The binder covers a surface made mostly of loops and a short strand on a TfuA-like protein from Actinomycetes. The strand offers backbone groups for hydrogen bonding, and aromatic and aliphatic side chains lie around it. All structures and binding outcomes here come from computation, not experiment.

Target sequence: MTRPPGFAPVHLYVGPTGHGLPAELLHQDGVQLQPPARRGHIHALVTCEPPGHIALVDGRYDDVPAVGHRELLDALAAGWTVTGLGSIGALRAAELHPHGMTGYGQVFTHLLTAEAPDDEVALLHGPAPDYRPITEALVDLRAFAEHLTQADVLERDQAAETIRLLAGRWFGNRSQPAFIDAVRTTAGDAAAATARAHLPRLPGLRVKTQDLRDYLTERPWTRQPTPSRSCPPTVAAGPSSTTITPRSAC

Starting minibinder, 68 residues: MKIYISMPPISTDPNGKPIYRLTIFEVDDDGERTTIESFEGTDERALFRQALEYLADNNLKPNFYASI

Structure prediction before any mutation:
Amino acid sequence: MTRPPGFAPVHLYVGPTGHGLPAELLHQDGVQLQPPARRGHIHALVTCEPPGHIALVDGRYDDVPAVGHRELLDALAAGWTVTGLGSIGALRAAELHPHGMTGYGQVFTHLLTAEAPDDEVALLHGPAPDYRPITEALVDLRAFAEHLTQADVLERDQAAETIRLLAGRWFGNRSQPAFIDAVRTTAGDAAAATARAHLPRLPGLRVKTQDLRDYLTERPWTRQPTPSRSCPPTVAAGPSSTTITPRSAC
Amino acid sequence: MKIYISMPPISTDPNGKPIYRLTIFEVDDDGERTTIESFEGTDERALFRQALEYLADNNLKPNFYASI
Repeated sequence: MTRPPGFAPVHLYVGPTGHGLPAELLHQDGVQLQPPARRGHIHALVTCEPPGHIALVDGRYDDVPAVGHRELLDALAAGWTVTGLGSIGALRAAELHPHGMTGYGQVFTHLLTAEAPDDEVALLHGPAPDYRPITEALVDLRAFAEHLTQADVLERDQAAETIRLLAGRWFGNRSQPAFIDAVRTTAGDAAAATARAHLPRLPGLRVKTQDLRDYLTERPWTRQPTPSRSCPPTVAAGPSSTTITPRSAC
Repeated sequence: MKIYISMPPISTDPNGKPIYRLTIFEVDDDGERTTIESFEGTDERALFRQALEYLADNNLKPNFYASI
């Protein structure tokens, strides 16, 4: 028995954003776990399966093109619900929200309302199945810098300058040691030493992973209707996330 | 054997831009690091691409991936 009668699964494309989450959360009933999406993967799913739910989180960002806008739009036209969160999914949702793609969580809200570099959510990581982060996504480093400000390790202008230095680097060089070096540059050796002592807090502060945890806990796809493959999608009943909840600073 | 990279800044060019040294290294089961190759430059993305080309040309599998 793979799922309750009368609802479709969510096809969840995730890699490093899921690192550190309980295995039972990622493998729960109603979730079909997929590796980070590549261009063409959404198209293949849509042509081979009846309409259901797509949750795009992570995508490949190596020597191949990333998941494209067209295949997401085609999924919507074929009657799929498409939700983006945490990583490239949040970015695509911010771009395609006017066209019916749903955004979820803090990273989506950030990308919709704030200026961010193109590689805000990108990182280097190890292989499946654990996808251990080697670097940190800039959006998660912003959250860590905010934590350090709230802990009085950094003043707000020092936190902003630290993030500016890292935003100027290629995403593959945004490691925890690079962050500490940026703190040392902007706030001195004592602040850097204290920031290093706070690094064990960083995994719990990754807003990408918080968004995914919340999504898998709330299970919002279970409240979304799925049209029959034999029926055209209705314009008025398409997947709808009309709730854009900006964080306070947005 | 696992193959990694590091790319710290090592100096500054005459225009004030950081110069990076990308090092490709392997780590054995005992944790011992051995340098395979190094490249220097100011363009981190170009250095990363050069490292991937070197690994492919030498039939070496990286233990790191990029996601977005």

Near its C-terminus, the binder pairs Tyr65 and Ser67 with the backbone of target His125 and Leu123. Binder Met7, in a loop, and Glu44, Arg45 and Phe48, on the helix, gather around target Trp170. This design is the current lead until a variant improves on it.

The first variant combines Phe48Leu with Ile68Val and is expected to be a much weaker binder. Leucine loses the ring's packing against target Leu124 and Trp170, and binder Glu44 loses its hydrogen bonds. The terminal valine keeps most of isoleucine's contacts, so position 48 is the likelier cause, though the two are not separated.

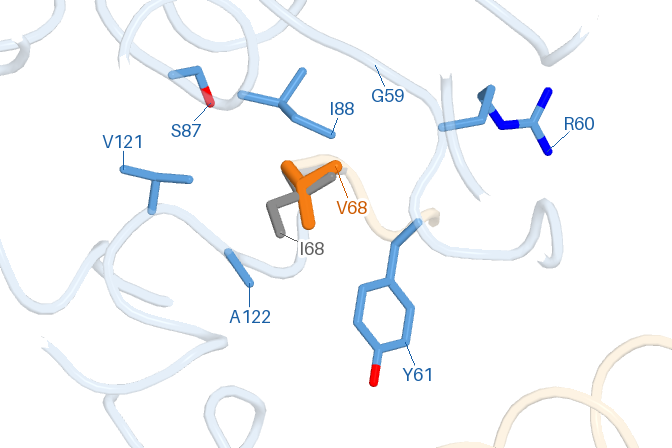
Ile68Val near target Gly59, Tyr61 and Ile88, with the old side chain gray, the new one orange and target residues blue. Here and below, any dashes link polar atoms that lie close in one sampled model; the text follows the consensus of the predictions, so the two can differ.

Together, Tyr4Ala, Tyr20Phe and Asn63Gly are predicted to destabilize the complex. Position 4 has no lasting target contact, position 63 remains peripheral, and the new Phe20 rests against target Arg169. Binder Met7 loses its backbone hydrogen bond to target Asn173. Removing two side chains may also loosen the binder's fold.

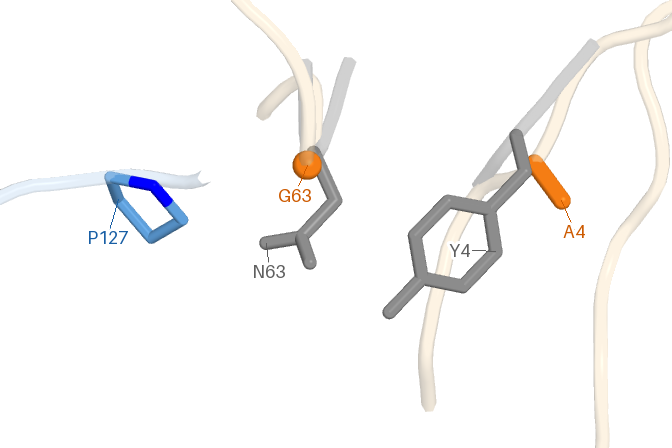
Asn63Gly and Tyr4Ala, shown with target Pro127.

A variant carrying Tyr20Phe, Glu44Gln and Tyr65Phe is expected to bind more weakly. Phe20 makes no steady contact, while Phe65 preserves the tyrosine's pairing and packing. Gln44 still bonds to the backbone of target Trp170 but lets go of target Asn173, which may contribute, along with packing lost at binder Met7, Arg45 and Ser67.

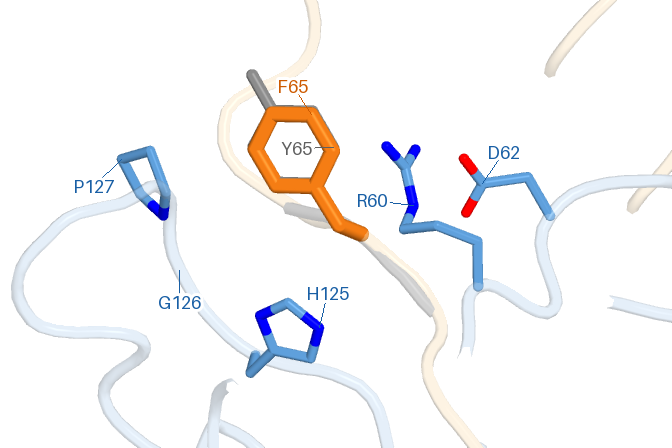
Tyr65Phe beside target His125, Gly126 and Pro127.

Lys61Asp with Phe64Ile is predicted to stabilize the complex, and both enter the current lead. They sit in the loop before the binder's pairing strand, where position 61 has no steady target contact. Phe64 only grazes the target, whereas isoleucine settles against target Leu124 and Ile134. The branched side chain plausibly fits this hydrophobic patch better, although its effect is not isolated. Binder Pro9 and Glu44 also gain contact with target Arg169.

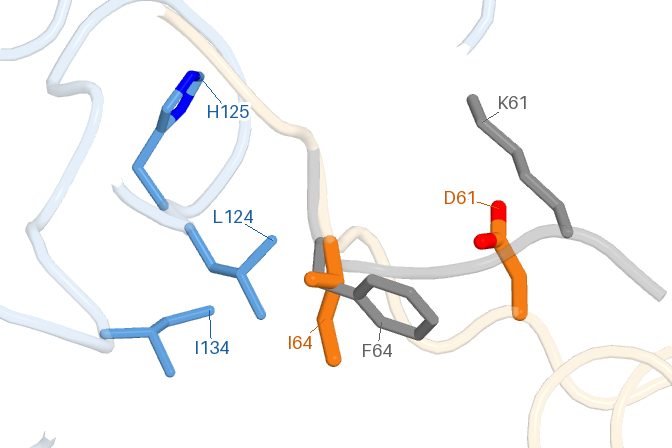
Phe64Ile and Lys61Asp, with target Leu124, His125 and Ile134.

Ser67Pro is predicted to destabilize the complex severely. The serine pairs with the backbone of target Leu123, hydrogen-bonds to target His125 and touches target Pro16. With proline, no reliable bound arrangement emerges. Proline lacks both an amide hydrogen and a hydroxyl and constrains the backbone, so it probably disrupts the strand pairing.

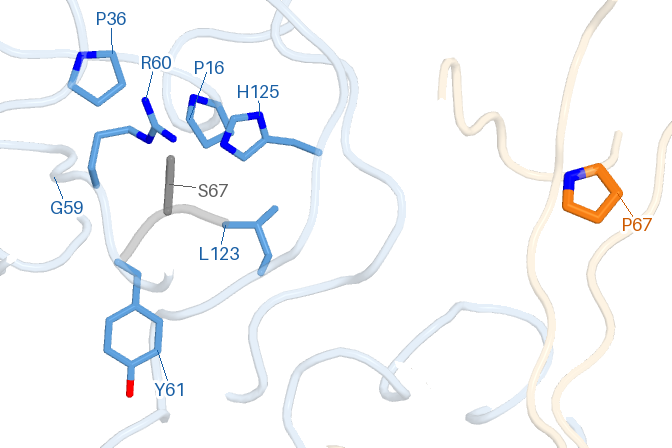
Ser67Pro overlaid on the earlier design's pose, near target Pro16, Leu123 and His125.

Combining Glu44Leu, Ile64Val and Ile68Pro is expected to give a far weaker binder, which again cannot be placed with confidence. Leucine cannot make glutamate's side-chain hydrogen bonds, and proline may distort a terminus whose backbone bonds to target Gly59, Ser87 and Ile88. Each substitution's share is unknown.

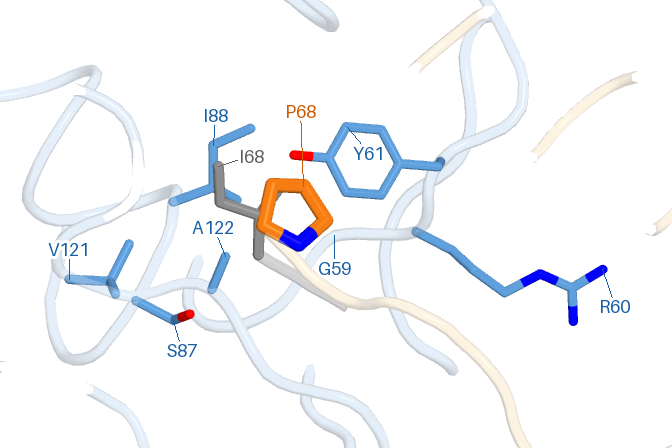
Ile68Pro with target Gly59, Tyr61, Ser87 and Ile88.

Phe48Tyr yields what is expected to be a stronger binder and joins the current lead. Tyrosine lies against target Leu124 and Trp170 just as phenylalanine does. Alongside the earlier leucine variant, this suggests that the patch suits an aromatic ring. No new hydrogen bond to the target appears, so the hydroxyl's benefit is unexplained.

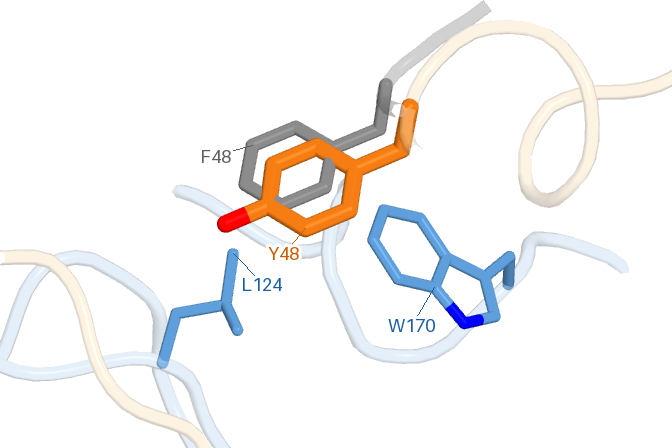
Phe48Tyr beside target Leu124 and Trp170.

The pair Arg45Leu and Asn63Asp is predicted to destabilize the complex greatly. Position 45 still touches target Trp170 and position 63 still touches target Pro127, so the contacts offer no explanation. Both substitutions make the binder more negative, which might be unfavorable near target Asp62 and Asp63.

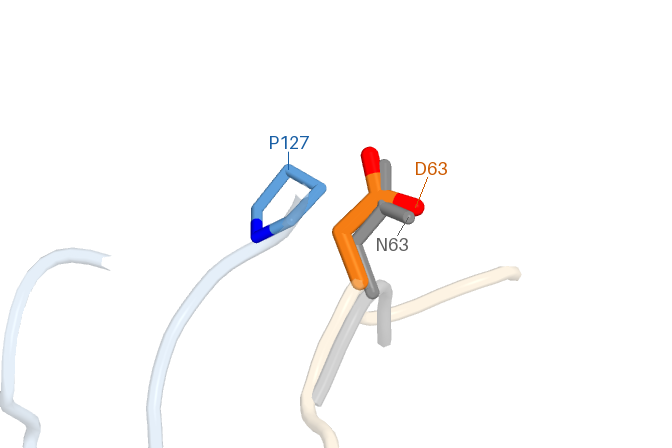
Asn63Asp next to target Pro127.

With Tyr20Asp and Ile64Phe, a weaker binder is expected. Asp20, on a binder strand, gains a salt bridge to target Arg169, but the restored Phe64 gives up close packing on target Leu124 and Ile134. This supports the inferred preference for isoleucine and shows that a new salt bridge need not improve a design.

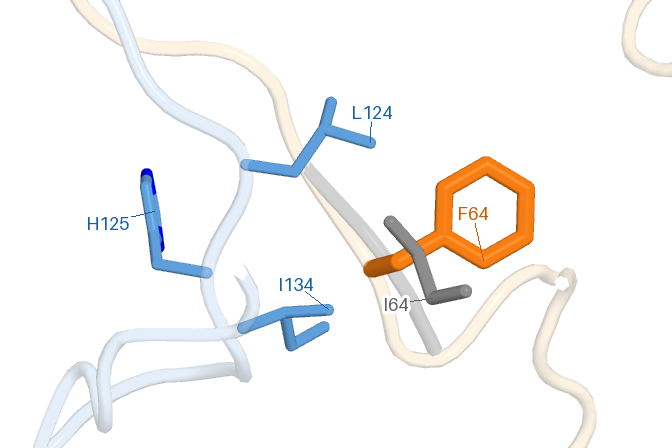
Ile64Phe near target Leu124, His125 and Ile134.

Tyr65Ala alone is predicted to destabilize the complex sharply. Alanine keeps the backbone hydrogen bond with target His125 but loses the ring's packing across target Arg60, His125, Gly126 and Pro127. Strand pairing therefore seems insufficient here without a broad side chain covering the neighboring surface.

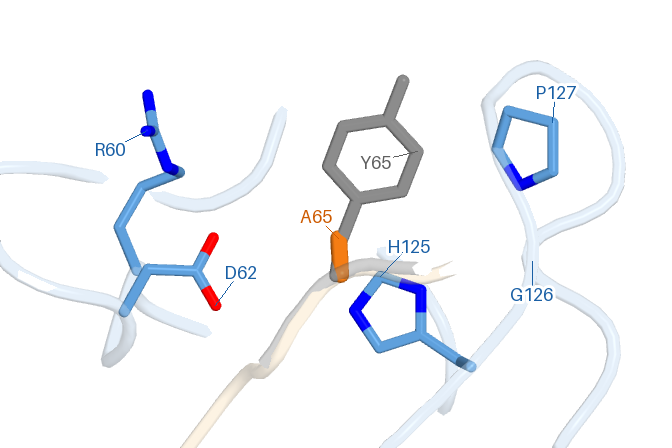
Tyr65Ala with target Arg60, His125, Gly126 and Pro127.

Pro9Asp plus Ile64Val is expected to make a much weaker binder. Valine still reaches target Leu124 and Ile134, but Asp9 loses proline's contact with target Arg169. Nearby, binder Met7 loses its packing on target Trp170 and its hydrogen bond to target Asn173. Proline may hold this loop in shape, though valine's smaller size could also matter.

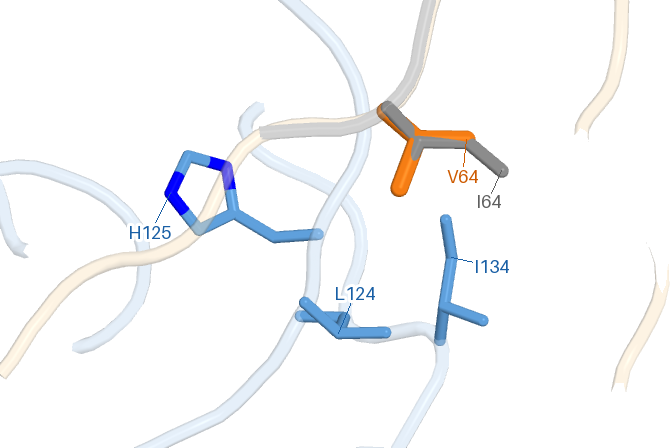
Ile64Val beside target Leu124, His125 and Ile134.

The combination of Ile5Phe, Thr35Glu and Arg45Lys is predicted to stabilize the complex, and all three pass into the current lead. Strand positions 5 and 35 make no lasting target contact, and lysine lies against target Trp170 as arginine does. The contacts reveal neither why the design improves nor which substitution is responsible.

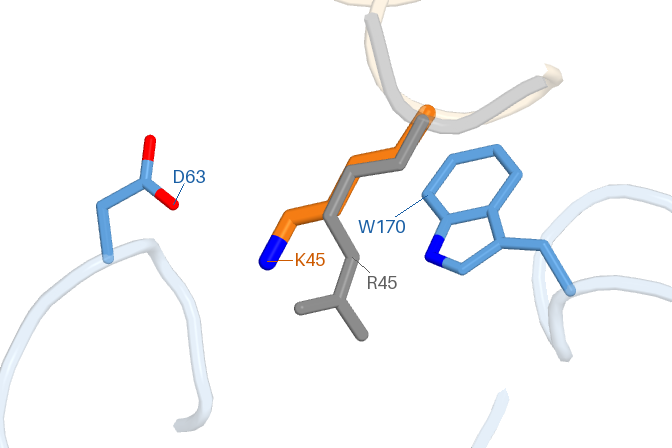
Arg45Lys near target Asp63 and Trp170.

On its own, Asn63Gly is expected to produce a far weaker binder. Asparagine's packing on target Pro127 dwindles to a glancing contact, and binder Met7 loses its hydrogen bond to target Asn173, as in the earlier variant containing this glycine. Added flexibility just before the pairing strand may unsettle the wider interface.

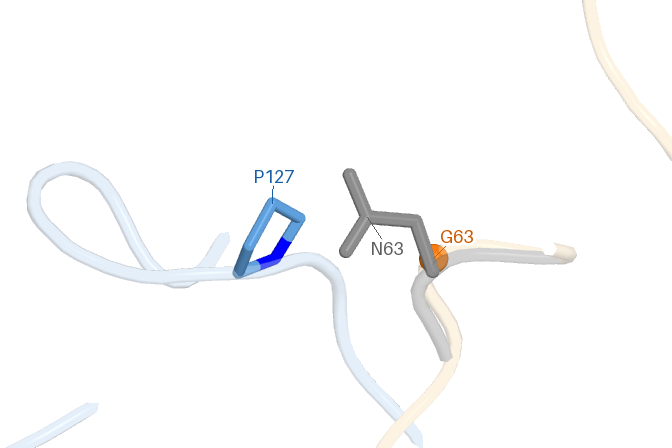
Asn63Gly beside target Pro127.

Ser6Glu leaves the predicted stability of the complex essentially unchanged and is not kept. Neither side chain at this strand position engages the target steadily, which probably explains why the added charge is tolerated.

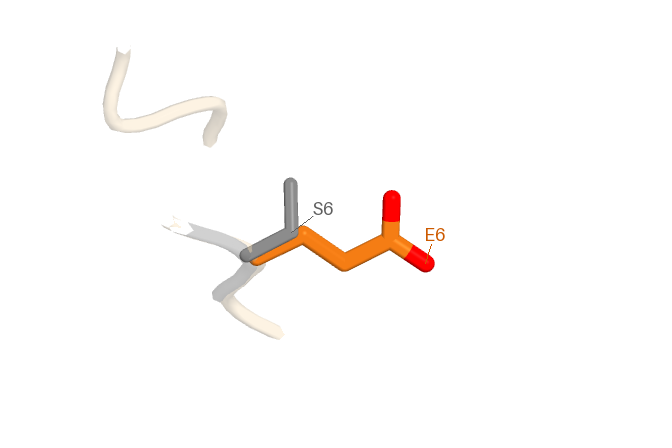
Ser6Glu, with no target residue close enough to draw.

Tyr54Trp is expected to bind about as well as the current lead, which stays in place. Neither ring at this helix position makes lasting contact with the target, so the extra bulk apparently adds nothing to the interface.

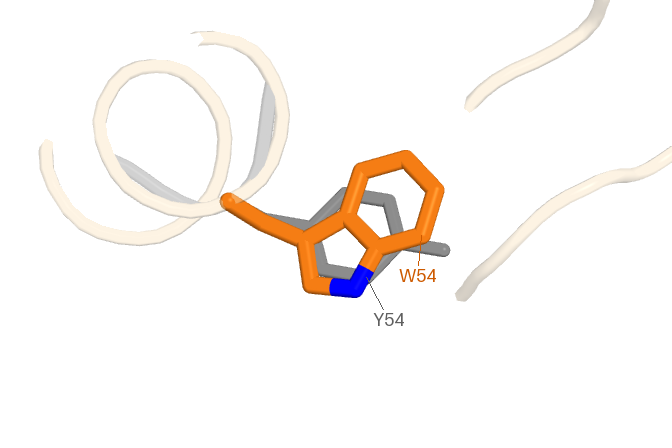
Tyr54Trp, with no target residue within drawing range.

The best design overall carries Ile5Phe, Thr35Glu, Arg45Lys, Phe48Tyr, Lys61Asp and Phe64Ile. Its interface is modelled with confidence, and it is expected to be a much stronger binder than the starting design.

Final sequence: MKIYFSMPPISTDPNGKPIYRLTIFEVDDDGERTEIESFEGTDEKALYRQALEYLADNNLDPNIYASI

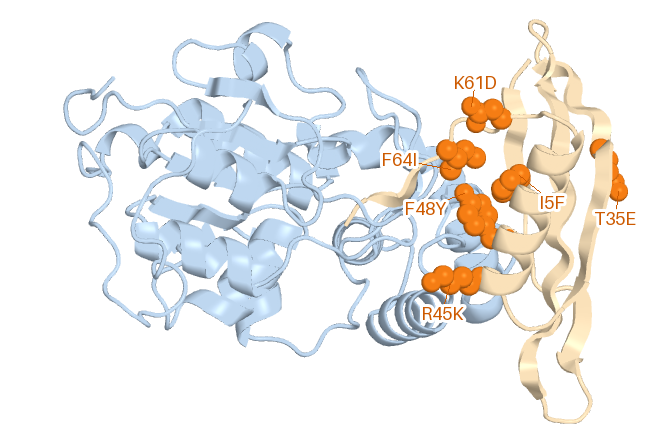
The final complex, with the target pale blue, the binder pale orange and side chains that differ from the start as orange spheres.

The predictions favor a binder whose residues 65 to 68 hydrogen-bond through their backbone to the target's strand and neighboring loops. Position 65 wants a broad ring over target His125 to Pro127, and asparagine is preferred to glycine at 63. Serine suits 67, and isoleucine appears to suit 64 and 68, although those two are only changed alongside other substitutions.

Around target Trp170, the predictions favor tyrosine at binder position 48 and, less certainly, a hydrogen-bonding glutamate at 44, a long basic side chain at 45 and an intact loop containing Met7 and Pro9. They argue against proline in the pairing segment, glycine just before it, and trimming the interface's aromatic rings.